# Tuning a minibinder against psyllid IFT22

The target is the intraflagellar transport protein 22 (IFT22) homolog from Psyllidae, the jumping plant lice, or possibly one domain of it.

Target sequence: MKLKILILGPIMAGKTCLANILCDLTPSEGYTPTQGVRIVECEHSYSLDTSKTEIELWDTSGDHKFETVWPAFQRDAHGIIFVFNSSINNHISELLLFYDYFVTQSDLNNHKCWLIDNIKSGRGDLMIGPTLPKQLAPLQQKKIDIKSEDDILKREFNQFVSSLIRSVQQSSNSALSGF

The starting design is a 71-residue minibinder: MSDKIPEPFVGWGNGGPVRLSEANLDELKEYKDFLEENLDDPDFHKVMSKEYIIAFLMITEVFIKEKEEKQ

Folding the sequences together gives this model.
Amino acid sequence: MKLKILILGPIMAGKTCLANILCDLTPSEGYTPTQGVRIVECEHSYSLDTSKTEIELWDTSGDHKFETVWPAFQRDAHGIIFVFNSSINNHISELLLFYDYFVTQSDLNNHKCWLIDNIKSGRGDLMIGPTLPKQLAPLQQKKIDIKSEDDILKREFNQFVSSLIRSVQQSSNSALSGF
Amino acid sequence: MSDKIPEPFVGWGNGGPVRLSEANLDELKEYKDFLEENLDDPDFHKVMSKEYIIAFLMITEVFIKEKEEKQ
């Protein structure tokens, strides 16, 4: 079974760092912003079973010049991780643009989405962030310092992946619709 | 053994690969033509799926447009 998961969000949110941590990749030196998309594959490390789930992370560029590529990113996506930094003024408004296209217009269920506020731990006033717009309120969200809280991040990711797997399997069982 | 898909690139010969973000207009157009020629080739889909070809084609067109606007 292969899951396609998009990593979406504005520039400077931490999407590439997230993808590297989730797939146990070494960050390259002299990090540069992703141009277009970077696709990484990793195995679902949560399962002790013999059956494998392959995870395909699409680390997408937050640069709006790639908006014409959004249909290719969205095609057959099973889940979305939105990444932003609530301390950066324009990130919430940019996040709404991604949400509108990839969730509202695409008829993707909110429970297939995970919202990460990448905020540095130990910065003052971490408990005081801007109120999210009502459209984002249904999303499961987590405030995480992606670089320093990788153990928590990986546990939350494994729970998210398990939820997506159940959703896909439940859709197959509903298609059979036998009582 | 294709565990990962690197950032999109184009290039040949001893010069090694050139990232799309760094390619010149002629290189970008050659890459676009290459992707279009292979878009519906089932044997090529063993190397790069049609889904990836479509995504990289669209990304290549973004860079072509960018280079043409600078001329």

The target site spans strands (K4, V37 through E41, E56, W58), helical residues (T68, V69, A72, F73) and loops (including Q35, K65, F66, R75). The binder meets it with its third helix and loops near its N-terminus.

Every structure and outcome here comes from computer prediction, not from a bench experiment. Each candidate is built on, and compared with, the best design so far: the working design.

## P8G/E51L

Binder P8, in a loop, grazes target Q35 and V37. Binder E51, on helix 3, forms a salt bridge with target K4, rests on W58 and lies near the like charge of E56.

Predicted affinity decreases, and the candidate has no reliable pose. Glycine may loosen the loop, but the effects of the two substitutions can't be separated.

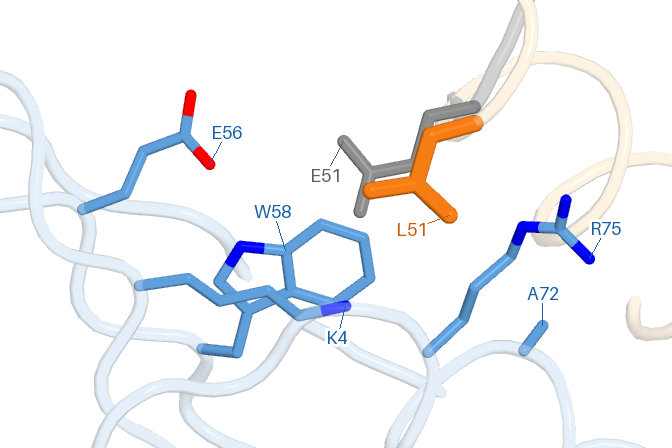
E51L beside target K4, E56 and W58, with the old side chain gray, the new one orange and target residues blue. The close-ups each come from a single predicted structure, whose polar contacts are dashed; the text follows the consensus of the predictions, so the two can differ.

## A55E/I59M

Both positions are on helix 3. A55 lightly brushes target W58, V69 and A72, while I59 sits against G36, V37 and V69.

Predicted affinity drops sharply, leaving no trustworthy pose. A charge facing this hydrophobic patch is plausibly costly, though methionine may also fit less well than isoleucine.

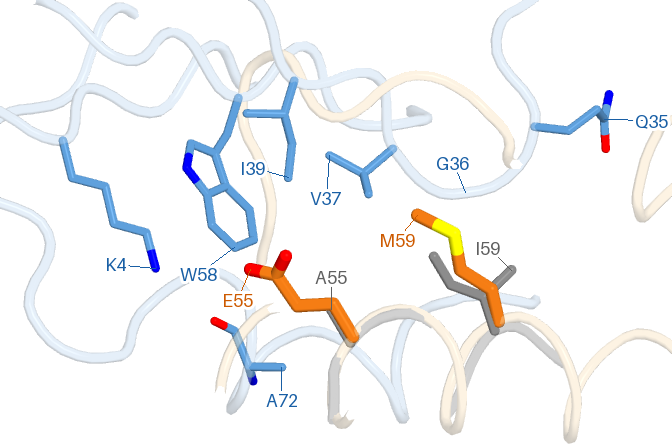
A55E and I59M, laid onto the earlier pose, near target G36, V37, W58 and A72.

## V62P

Farther along helix 3, V62 nestles against target K65 and F66.

The result is a large decrease in predicted affinity, with no dependable placement of the binder. Proline probably distorts the helix as well as removing valine's packing.

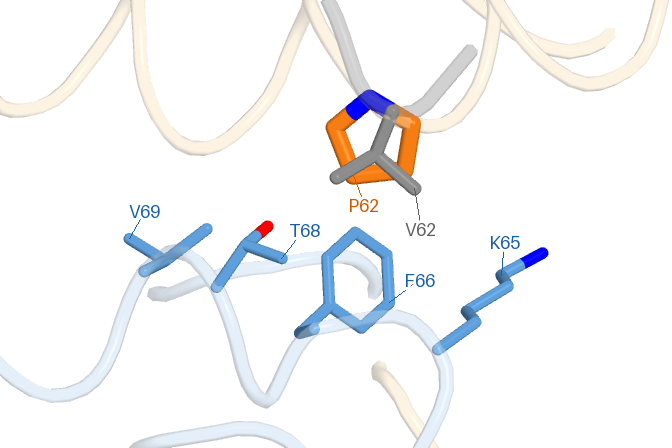
V62P, laid onto the earlier pose, near target K65, F66 and V69.

## Y52R

Y52, on helix 3, lies against target I39, E56 and W58 and hydrogen-bonds to E56.

Predicted affinity increases, and this becomes the working design. Arginine keeps the I39 contact and forms salt bridges with target E41 and E56, a charge match that likely helps here. Binder A55 now reaches target W58 and binder F56 reaches I39. However, binder I5 loses its backbone hydrogen bond to I39, and binder E51 ends up near the acidic target D76.

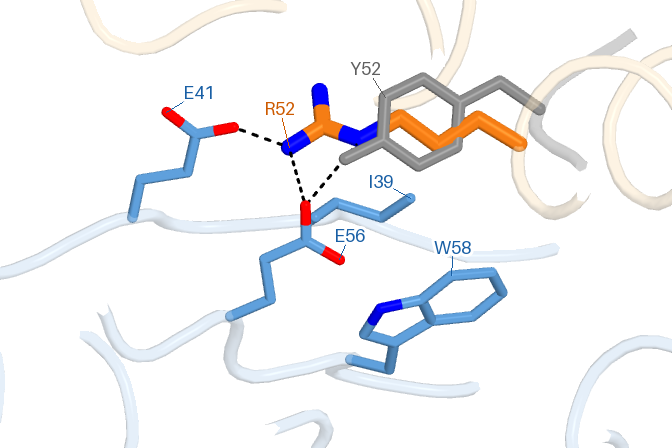
Y52R with target I39, E41, E56 and W58.

## S2W/A55M

S2, in the binder's opening loop, only skims target L25. A55 rests on W58.

This pair lowers predicted affinity. W2 finds no lasting contact, while M55 reaches target V37, W58, A72 and F73. The pose shifts, and binder E51, F56 and I59 lose their packing against W58, I39 and V37, respectively. Methionine may be too long for the space, though tryptophan could share the blame.

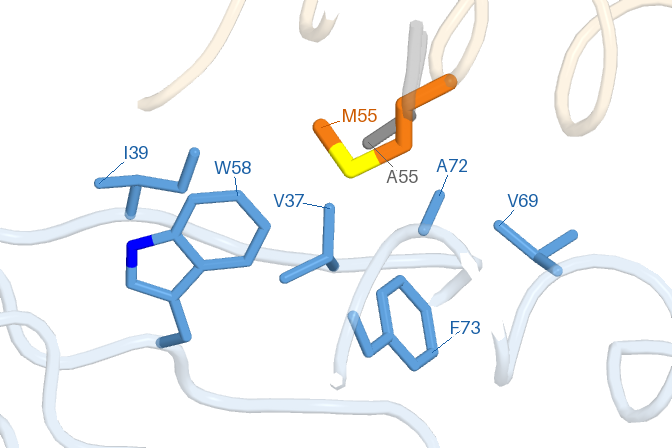
A55M among target V37, W58, A72 and F73.

## V62Q

Glutamine replaces the valine that sits against target K65 and F66.

Predicted affinity falls steeply, and no convincing pose emerges. Glutamine suits helices, so its longer, polar side chain is the likely problem beside F66.

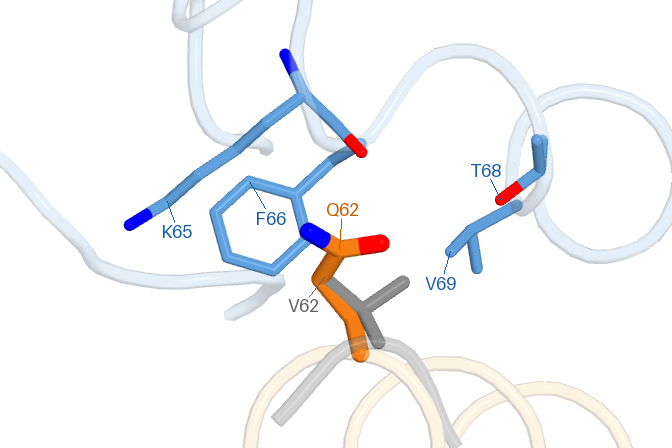
V62Q near target K65, F66 and V69.

## V62A

The same valine, in contact with target K65 and F66, is trimmed to alanine.

Again the decrease in predicted affinity is large and the pose uncertain. Alanine is nonpolar and helix-friendly, so the three substitutions together suggest that valine's hydrophobic bulk and shape matter.

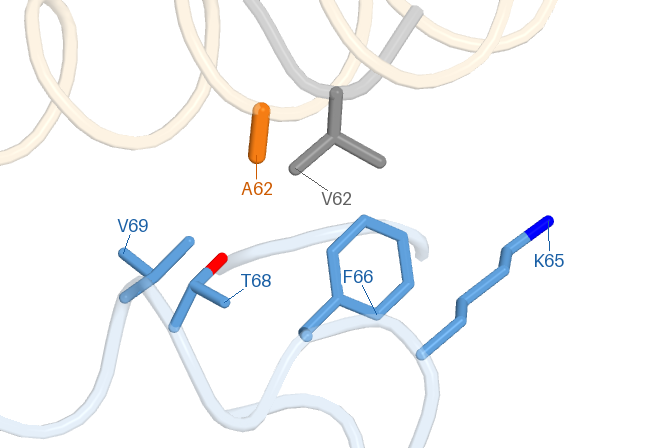
V62A near target K65, F66 and V69.

## S21E

Binder loop residue S21 touches target Q35.

Predicted affinity is essentially unchanged, so the working design keeps serine. Glutamate makes the same contact, apparently adding little, and binder F56 slips off target I39.

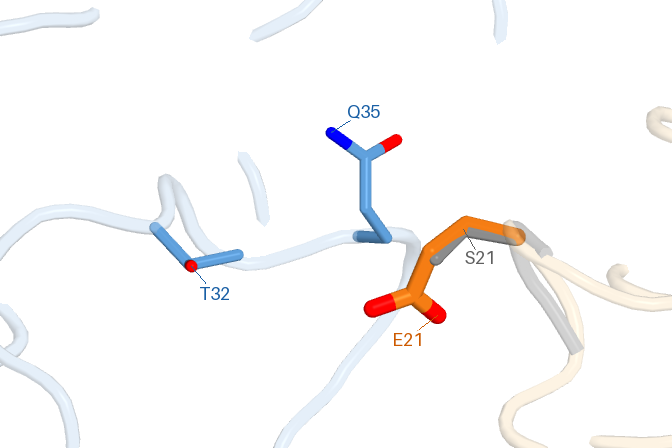
S21E with target T32 and Q35.

## S21D/E51L

S21 lies against target Q35. In the working design, E51 rests on target W58, close to the like charge of D76.

Together these increase predicted affinity, and both are carried forward. D21 makes a hydrogen bond to Q35 involving the backbone, and L51 packs against W58 and R75. As the pose shifts, binder P8 also hydrogen-bonds to Q35 and binder K4 meets target E41, while binder F56 leaves I39.

Leucine plausibly relieves charge repulsion and suits the tryptophan ring, but neither substitution is isolated. E51L also appeared in the unfavorable P8G pairing, so its partner or the surrounding design evidently matters.

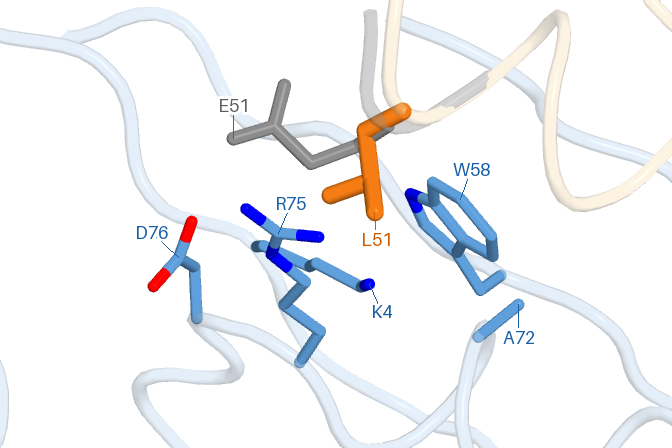
E51L with target W58, R75 and D76.

## E7K/A55M/M58V

Binder loop residue E7 has glancing contact with target Q35, V37 and R38. On helix 3, A55 meets target W58 and M58 meets V69.

A large loss of predicted affinity follows, with no reliable pose. Lysine could repel R38, methionine could crowd W58, and the shorter valine might fall short of V69. None can be singled out.

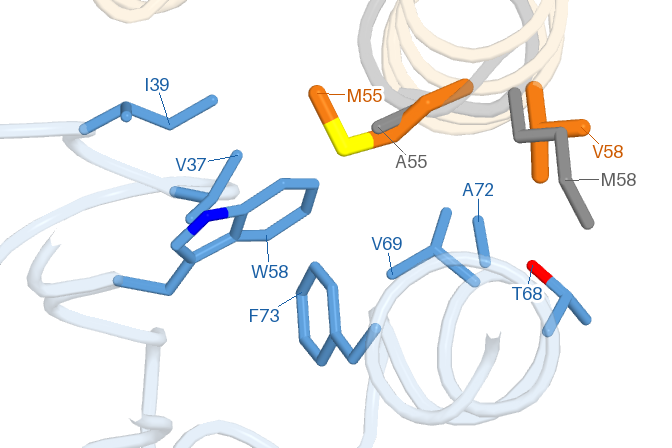
A55M and M58V near target W58, V69, A72 and F73.

## K4A

The binder's own K4, in a loop, packs and forms a salt bridge with target E41, but also lies near the positive target K2.

Predicted affinity holds level, and lysine stays. Alanine has no persistent contact, so losing an attraction and a repulsion may roughly cancel.

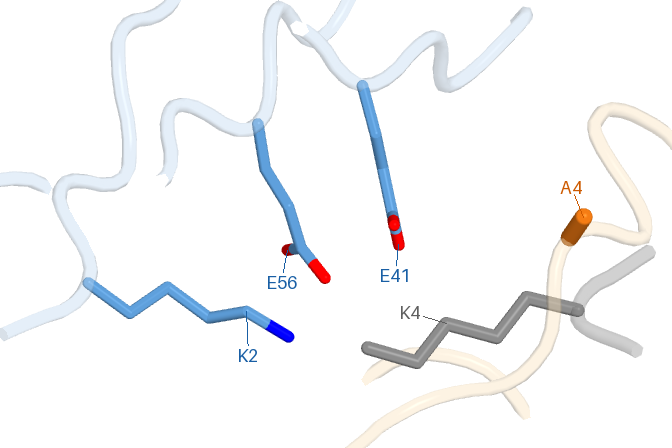
Binder K4A near target K2, E41 and E56.

## S2Y

Binder S2 now just grazes target E41.

There is no appreciable change in predicted affinity, and serine is kept. Like tryptophan earlier, tyrosine finds no stable partner, suggesting that this terminus lies outside the useful interface.

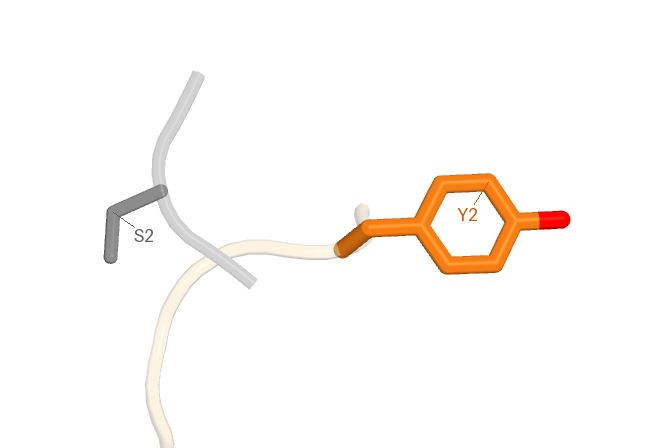
S2Y, with the old binder laid onto the new pose and no target residue close enough to draw.

## P6N/A55V/F63Y

Binder loop residue P6 shares a backbone-to-backbone hydrogen bond with target I39. On helix 3, A55 touches W58, and F63 lies against Q35 and F66.

Predicted affinity increases, and all three join the working design. N6 keeps the I39 bond and adds a hydrogen bond to E41. V55 reaches W58, A72 and F73, while Y63 preserves phenylalanine's contacts. Binder K4 trades its packing on target E41 for a backbone hydrogen bond and is no longer near target K2. Binder I5 settles against L25 and R38.

Valine may fill the hydrophobic patch without crowding it, and asparagine may help secure the loop along the target strand. The credit belongs to the trio.

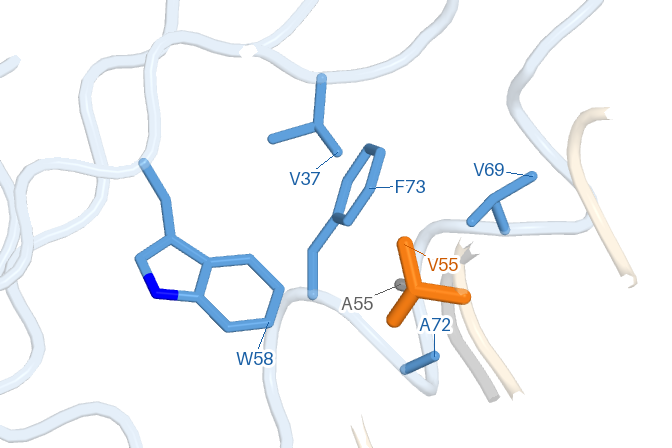
A55V with target W58, A72 and F73.

## P8S

Binder P8 is linked to target Q35 by a hydrogen bond involving the backbone.

Predicted affinity stays about the same, so proline remains. The loop's backbone pairing slides by two residues: S8 takes over target I39 from N6, and N6 takes over E41 from binder K4. Binder E7 gains a salt bridge with target R38 and V10 touches Q35, while I5 leaves R38. The two arrangements seem about equally good.

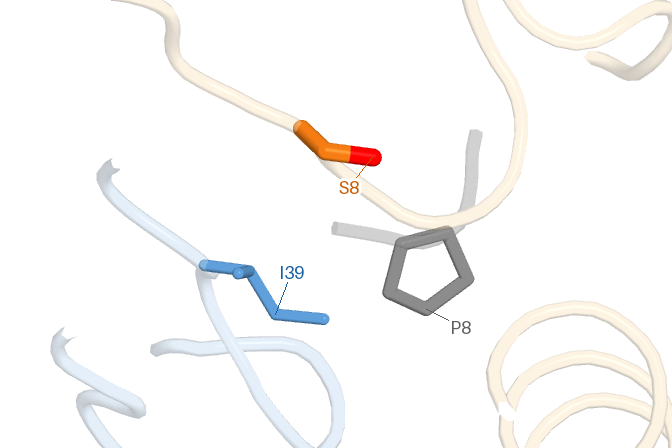
P8S beside target I39, with the old binder laid onto the new pose.

## L51H

L51 rests against target W58 and R75.

The substitution makes little difference to predicted affinity and is not kept. Histidine retains both contacts, touches target A72 and hydrogen-bonds to its backbone, and binder M58 also reaches A72. These extra contacts bring no clear gain, perhaps because covering W58 without a negative charge is enough.

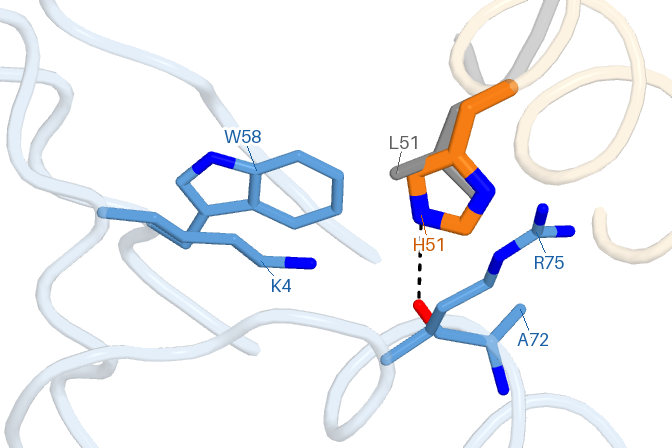
L51H with target W58, A72 and R75.

## R52Y

This restores the original tyrosine in place of an arginine that touches target I39 and forms salt bridges with E41 and E56.

Predicted affinity is effectively unchanged, and arginine stays. Tyrosine packs against I39, E56 and W58 and now hydrogen-bonds to both glutamates, rather than E56 alone. That may explain why arginine's earlier advantage disappears in this setting.

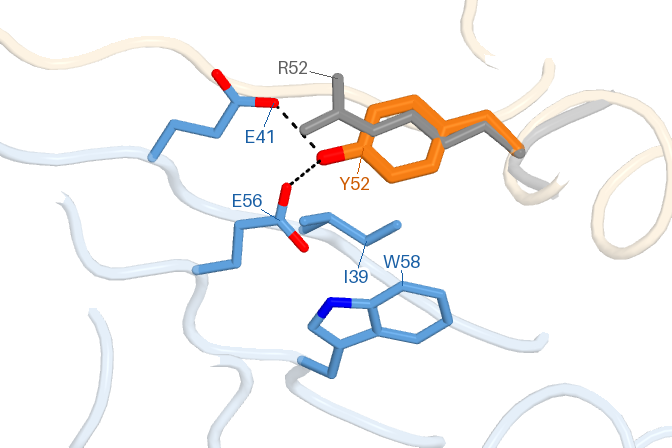
R52Y with target I39, E41, E56 and W58.

## What this target wants from a binder

The best design carries P6N/S21D/E51L/Y52R/A55V/F63Y. Its modelled interface is confident, and its predicted affinity is far higher than at the start.

Final sequence: MSDKINEPFVGWGNGGPVRLDEANLDELKEYKDFLEENLDDPDFHKVMSKLRIIVFLMITEVYIKEKEEKQ

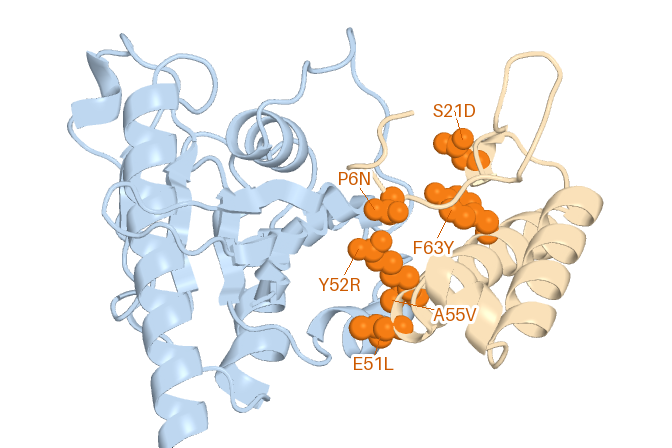
The final complex, with the target pale blue, the binder pale orange and side chains that differ from the start as orange spheres.

The predictions favor a closely fitted, largely hydrophobic face on helix 3. Binder V62, against target K65 and F66, is the clearest requirement. Position 55 appears to suit a compact nonpolar residue facing W58, A72 and F73. Binder M58 and I59 cover target V69, an aromatic residue at 63 meets Q35 and F66, and binder E66 pairs with K65, though none of these was tested alone.

At the helix's other end, leucine or histidine suits position 51 over target W58. Position 52 favors a side chain that touches I39 and engages both E41 and E56, as arginine and tyrosine can. The binder's loops add hydrogen bonds to target I39 and E41 around N6, and to Q35 around D21.

The predictions argue against proline, glutamine or alanine at 62. Less certainly, since they came with other substitutions, they disfavor glutamate or methionine at 55 and glycine at 8. Aromatic bulk at binder position 2 offers no predicted benefit.